The target is bacterial 2-amino-4-hydroxy-6-hydroxymethyldihydropteridine pyrophosphokinase.

Target sequence: MPLALIGLGSNFGQRYELLCGVVTALQREAVELIACSRVYETQPWEAPDSVPSYLNAVVLVQTELSAEQLWAFCMELEVRFGRQRGVGARLIRSIDMDLLLYEQVILRTEYLCLPHPLMHRRRFVLVPAVEIAGDYRHPLLKRTLRQLLAECPDPGWVRPYGRLFPEESACRSQSGS

Starting minibinder sequence: MEKYKPQGPYSLKELVEKMAERLGPENRPLVEEFKKLYDKIGGEEAARIILKKLKSEEDKKDFRKKAGLYVFYKLQQQ

All structures and changes in binding described here come from computation, not measurement.

## Mutant 1

In this model, Pro6Ser + Gly68Ile appears to leave the binder far worse at binding the target. Originally, the binder's loop residue Pro6 rests on target Gln69, and Gly68 in helix 4 grazes target Trp71 and Tyr111. The mutant cannot be placed reliably on the target. Isoleucine may crowd the interface, but the substitutions are not tested separately. The starting design remains the parent sequence, the best design so far.

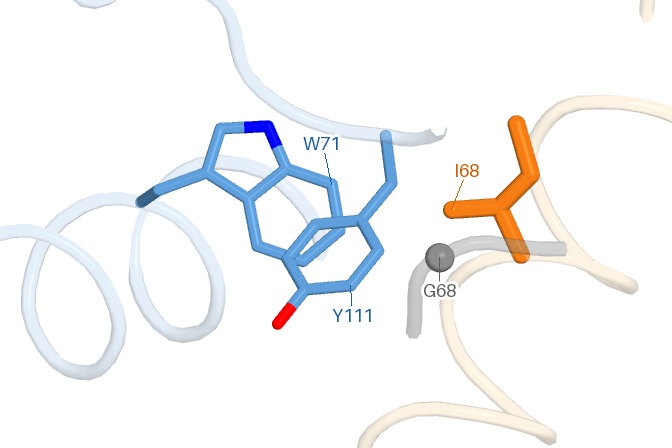
Gly68Ile with target Trp71 and Tyr111, showing the old residue in gray, the new in orange and the target's in blue. Here and below, any dashes link polar atoms that lie close in one sampled model; the text counts only contacts that most of the models share.

## Mutant 2

Introduced into the binder, Leu51Tyr gives a reduced predicted affinity and is discarded. Leu51 in helix 3 only brushes target Glu110, and tyrosine finds no stable partner. Binder Gly43 and Glu44 lose hydrogen bonds to target Tyr111 and Glu110, respectively, suggesting that the larger ring disturbs how this helix sits.

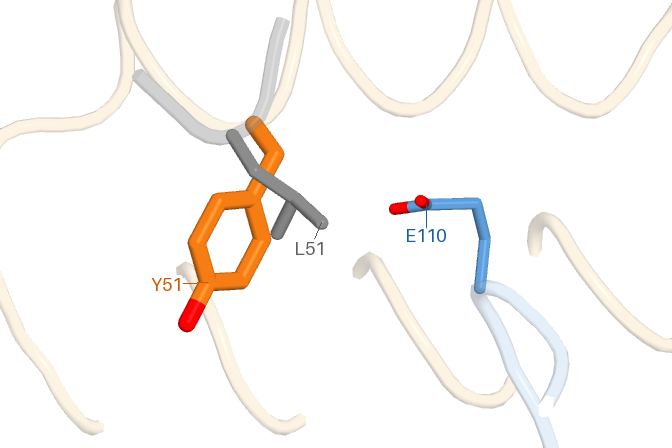
Leu51Tyr with target Glu110.

## Mutant 3

Predicted affinity after Lys5Arg stands about level with that of the parent sequence, which is retained. Binder Lys5, in the N-terminal loop, has only a glancing contact with target Gln69, and arginine makes no lasting one, so little seems to be at stake.

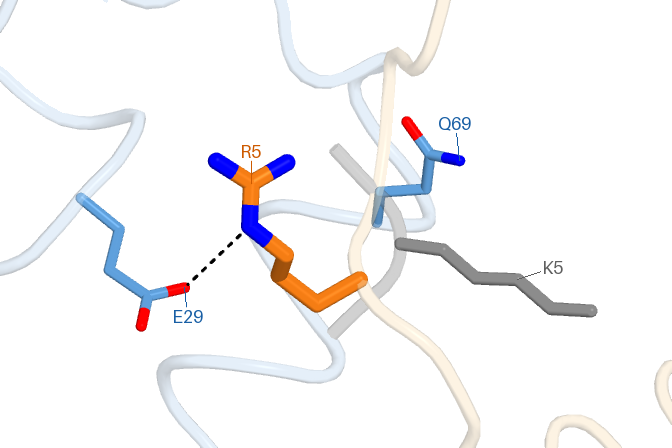
Lys5Arg with target Glu29 and Gln69.

## Mutant 4

After Lys18Leu, the binder is expected to show a gain in affinity over the parent sequence. Lys18 in helix 1 lies against target Val79; leucine keeps this contact and also reaches target Arg83. A nonpolar side chain probably suits the valine better. Elsewhere, the backbone of binder Leu23 gains a hydrogen bond to target Arg90, and binder Lys66 a salt bridge with target Glu78. Lys18Leu is carried forward.

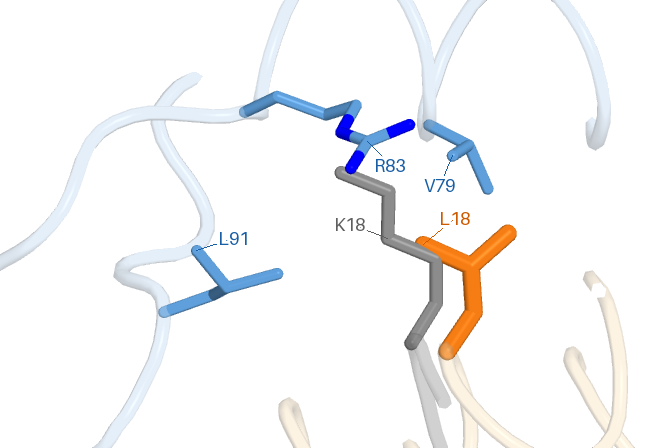
Lys18Leu with target Val79, Arg83 and Leu91.

## Mutant 5

Versus the parent sequence, Lys61Asp is predicted to bind about equally well and is not kept. Binder Lys61 in helix 4 forms a salt bridge with target Asp96 but lies near the positive target Arg93. Aspartate pairs with that arginine instead, so one favorable charge pair plausibly replaces another.

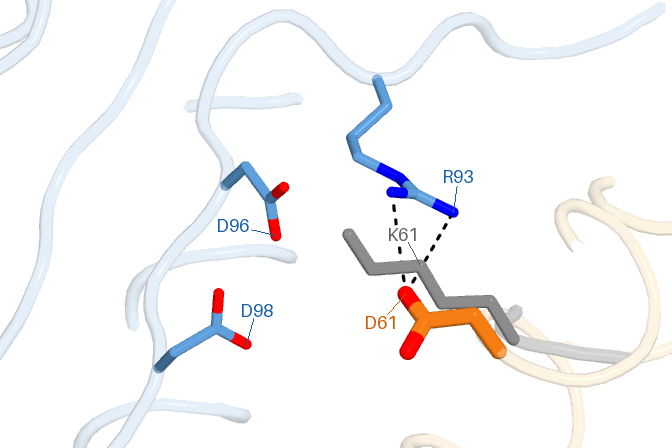
Lys61Asp with target Arg93, Asp96 and Asp98.

## Mutant 6

In this model, Gln7Arg + Lys65Tyr appears to weaken binding greatly, and the pair is dropped. In the parent sequence, loop residue Gln7 contacts target Arg80, while Lys65 in helix 4 forms salt bridges with target Glu78, Asp96 and Asp98 and a hydrogen bond to the target Met97 backbone. No dependable bound arrangement emerges for the mutant. Removing a positive charge from this acidic cluster is a likely cause, although Gln7Arg may contribute.

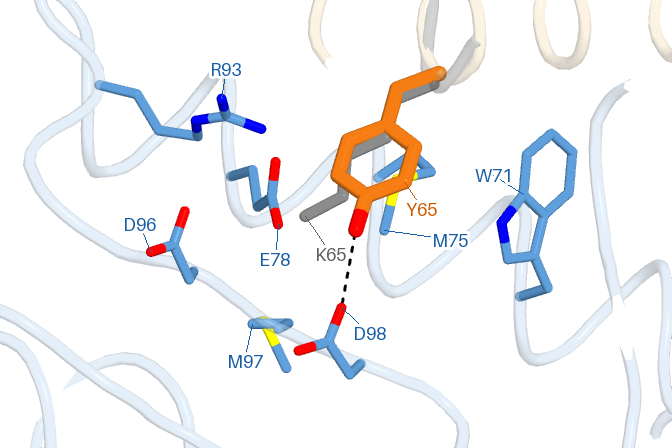
Lys65Tyr with target residues including Met75, Glu78, Asp96, Met97 and Asp98.

## Mutant 7

Introduced into helix 1, Glu21Asp leaves predicted affinity essentially conserved and is not adopted. Both residues pack against target Leu91 and share a backbone-to-backbone hydrogen bond with it. Aspartate adds a salt bridge with target Arg85, without evident benefit.

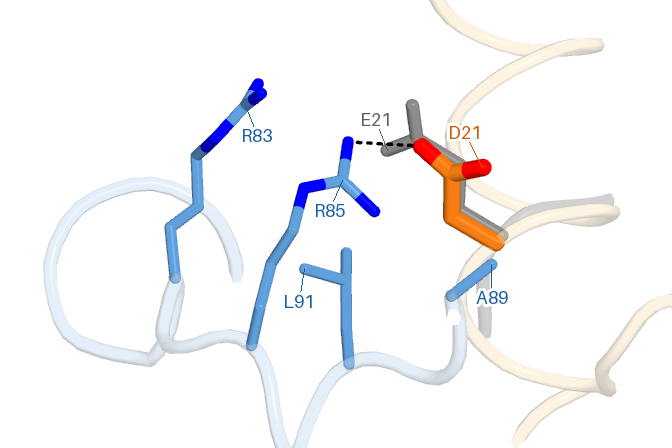
Glu21Asp with target Arg83, Arg85, Ala89 and Leu91.

## Mutant 8

Computed affinity after Pro9Ala stands roughly level with that of the parent sequence, so proline stays. Binder Pro9 scarcely meets target Glu76, whereas alanine packs against it and frees a loop amide to hydrogen-bond with it. Binder Lys66 loses its contacts with target Glu78 and Val79, which may offset the gain.

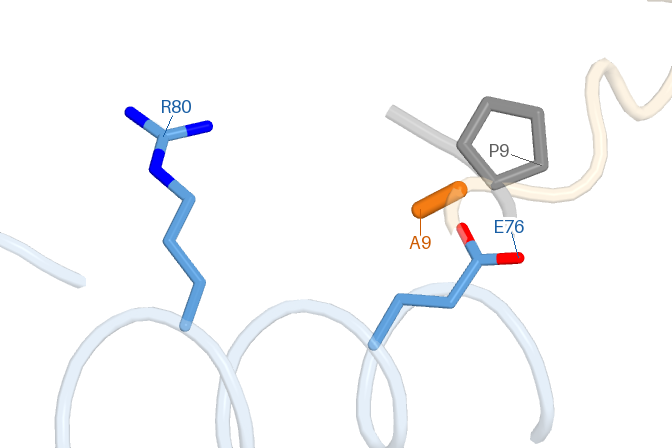
Pro9Ala with target Glu76 and Arg80.

## Mutant 9

After Met19His, the binder shows a predicted gain in affinity over the parent sequence. Met19 in helix 1 has no persistent target contact, but histidine packs against target Met75 and Val79 and hydrogen-bonds to target Glu78. Its polar ring seems suited to this mixed surface. Binder Tyr4 and Gln7 also gain contacts, while helix 3 loses backbone hydrogen bonds to target Tyr111. Met19His joins the parent sequence.

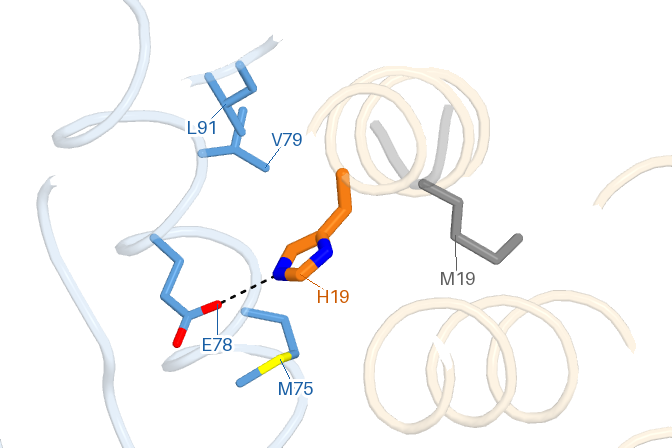
Met19His with target Met75, Glu78, Val79 and Leu91, the old binder superimposed on the new pose.

## Mutant 10

Versus the parent sequence, Lys66Phe + Gln76Glu is predicted to bind better, and both substitutions are carried forward. Neither helix 4 position steadily contacts the target in parent or mutant. Binder His19 trades its hydrogen bond to target Glu78 for one to the target Met75 backbone, and binder Tyr10 and Leu15 leave target Val79. These contacts do not explain the improvement, and neither substitution can be credited alone.

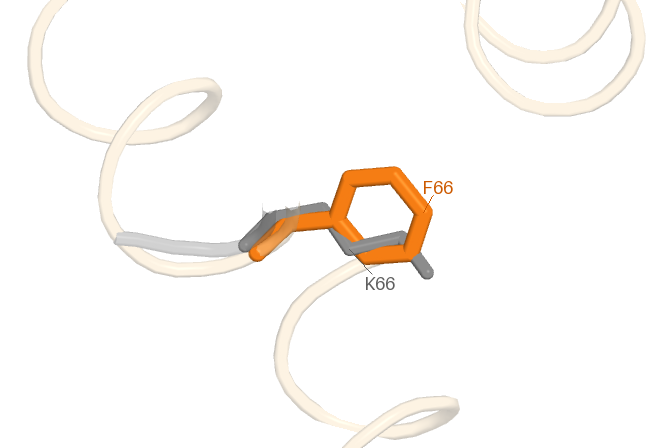
Lys66Phe, with no target residue near enough to be drawn.

## Mutant 11

In this model, Glu2Lys + Arg22Tyr appears to leave binding no better or worse, and neither is kept. Binder position 2 retains its backbone hydrogen bond to target Gln69. In helix 1, tyrosine gives up Arg22's salt bridge with target Glu78 but removes a like charge near target Arg93 and packs along target Leu91, Ile92 and Arg93. These effects may cancel.

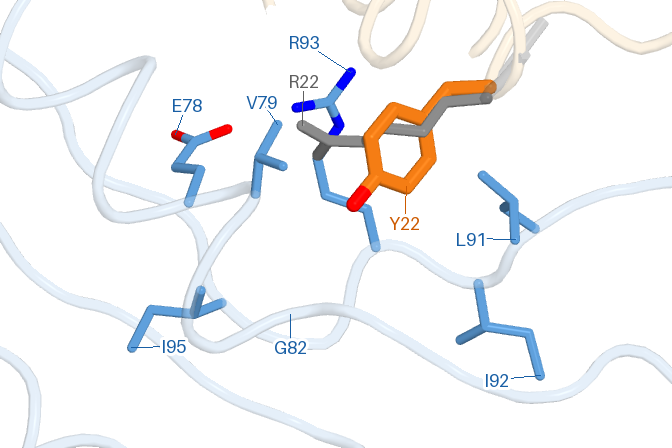
Arg22Tyr with target residues including Glu78, Leu91, Ile92 and Arg93.

## Mutant 12

Introduced into helix 2, Glu26Asp gives about the same predicted affinity, and the parent sequence stands. Binder Glu26 forms a salt bridge with target Arg90 that the shorter aspartate does not maintain, suggesting that this bridge contributes little.

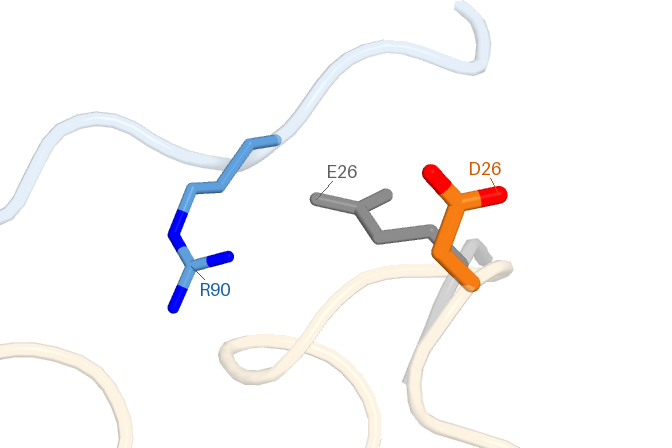
Glu26Asp with target Arg90.

## Mutant 13

Modelled affinity after Glu26Ala stands close to that of the parent sequence, which is again retained. Alanine removes both the negative charge and the bridge to target Arg90, supporting the inference that this pairing is dispensable.

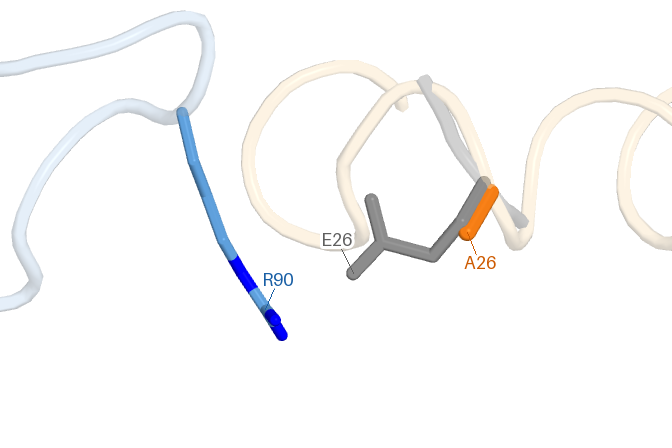
Glu26Ala with target Arg90.

## Mutant 14

After Gly68Pro, the binder is expected to show a large loss in affinity, and the mutant is rejected. Binder Gly68 lightly touches target Trp71 and Tyr111; proline instead meets target Met75, and the binder shifts on the target. Proline may distort helix 4, and its result, together with that of the earlier isoleucine-containing mutant, suggests little room for a side chain here.

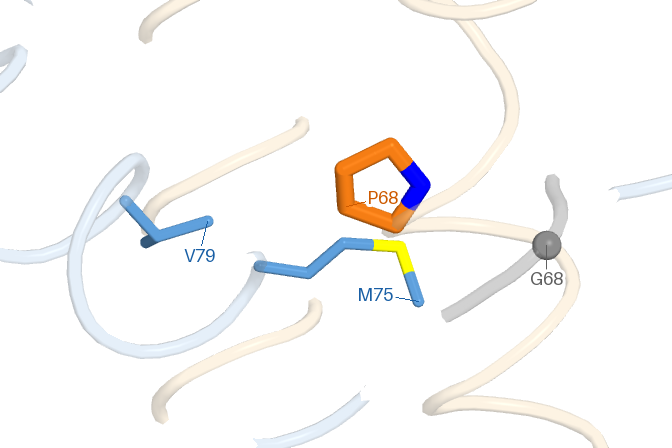
Gly68Pro with target Met75 and Val79, the old binder superimposed on the new pose.

## Mutant 15

Versus the parent sequence, Tyr4Phe + Glu44Met is predicted to bind far worse and is discarded. Binder Tyr4 lies against target Gln69 and Phe73 and hydrogen-bonds to target Glu76; phenylalanine, lacking the hydroxyl, contacts target Ala72 instead. Binder Glu44 in helix 3 spans target Thr109, Glu110 and Tyr111, hydrogen-bonding to the Glu110 backbone and to Tyr111, whereas methionine touches only Thr109. Lost hydrogen bonds at either site could be responsible.

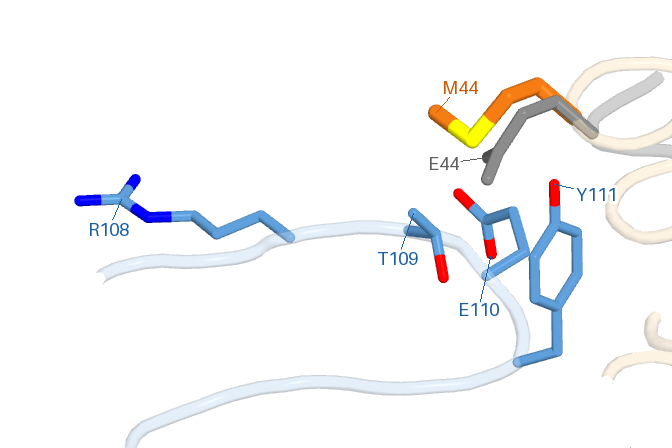
Glu44Met with target Arg108, Thr109, Glu110 and Tyr111.

## Mutant 16

In this model, Glu44Gly appears to leave the binder far worse at binding the target, so glutamate stays. Glycine makes only a backbone hydrogen bond to target Glu110, losing the packing along that loop and the hydrogen bond to target Tyr111. Binder Glu2 and Gln7 also lose contacts. Glutamate's reach and hydrogen bonding apparently outweigh its closeness to the like-charged target Glu110, a reading that also fits the methionine-containing mutant.

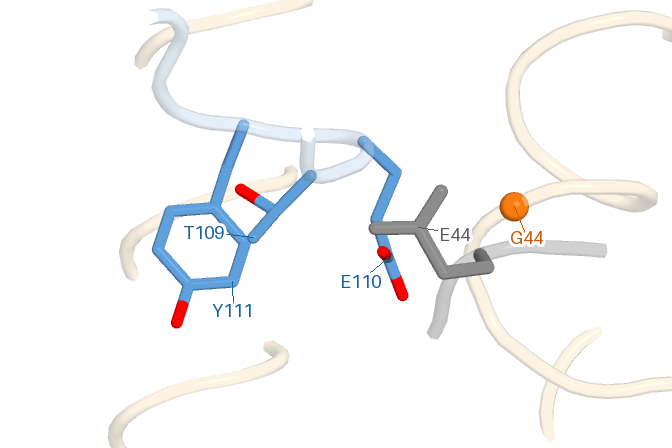
Glu44Gly with target Thr109, Glu110 and Tyr111.

## Final design

The best design carries Lys18Leu + Met19His + Lys66Phe + Gln76Glu. It is predicted to bind far better than the starting design, through a confidently modelled interface.

Final sequence: MEKYKPQGPYSLKELVELHAERLGPENRPLVEEFKKLYDKIGGEEAARIILKKLKSEEDKKDFRKFAGLYVFYKLEQQ

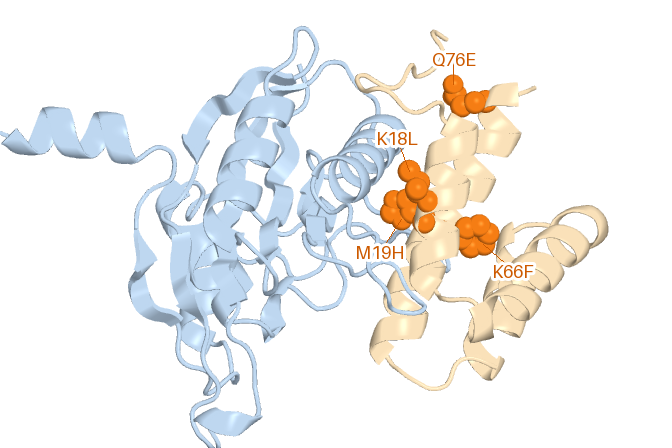
The final complex, with the target in pale blue, the binder in pale orange and side chains that differ from the start as orange spheres.

## What the predictions favor

Against the target helix bearing Met75, Glu78 and Val79, the predictions favor nonpolar leucine at binder position 18 and histidine, which both packs and hydrogen-bonds, at 19. Binder Tyr4 and the hydrophobic Leu69 and Phe72 cover more of that helix, although the last two are never varied. Binder Phe66 and Glu76 are favored as a pair, for unclear reasons.

Target residues 109 to 111 appear to call for glutamate at binder position 44, and the acidic cluster of target Glu78, Asp96 and Asp98 for lysine at 65, though the latter evidence comes from a double mutant. Binder positions 5, 9, 21, 26 and 61 tolerate the substitutions tried, and gaining or losing a salt bridge need not alter predicted affinity. The predictions argue against replacing binder Gly68, placing tyrosine at 51, or stripping the polar contacts from positions 44 and 65.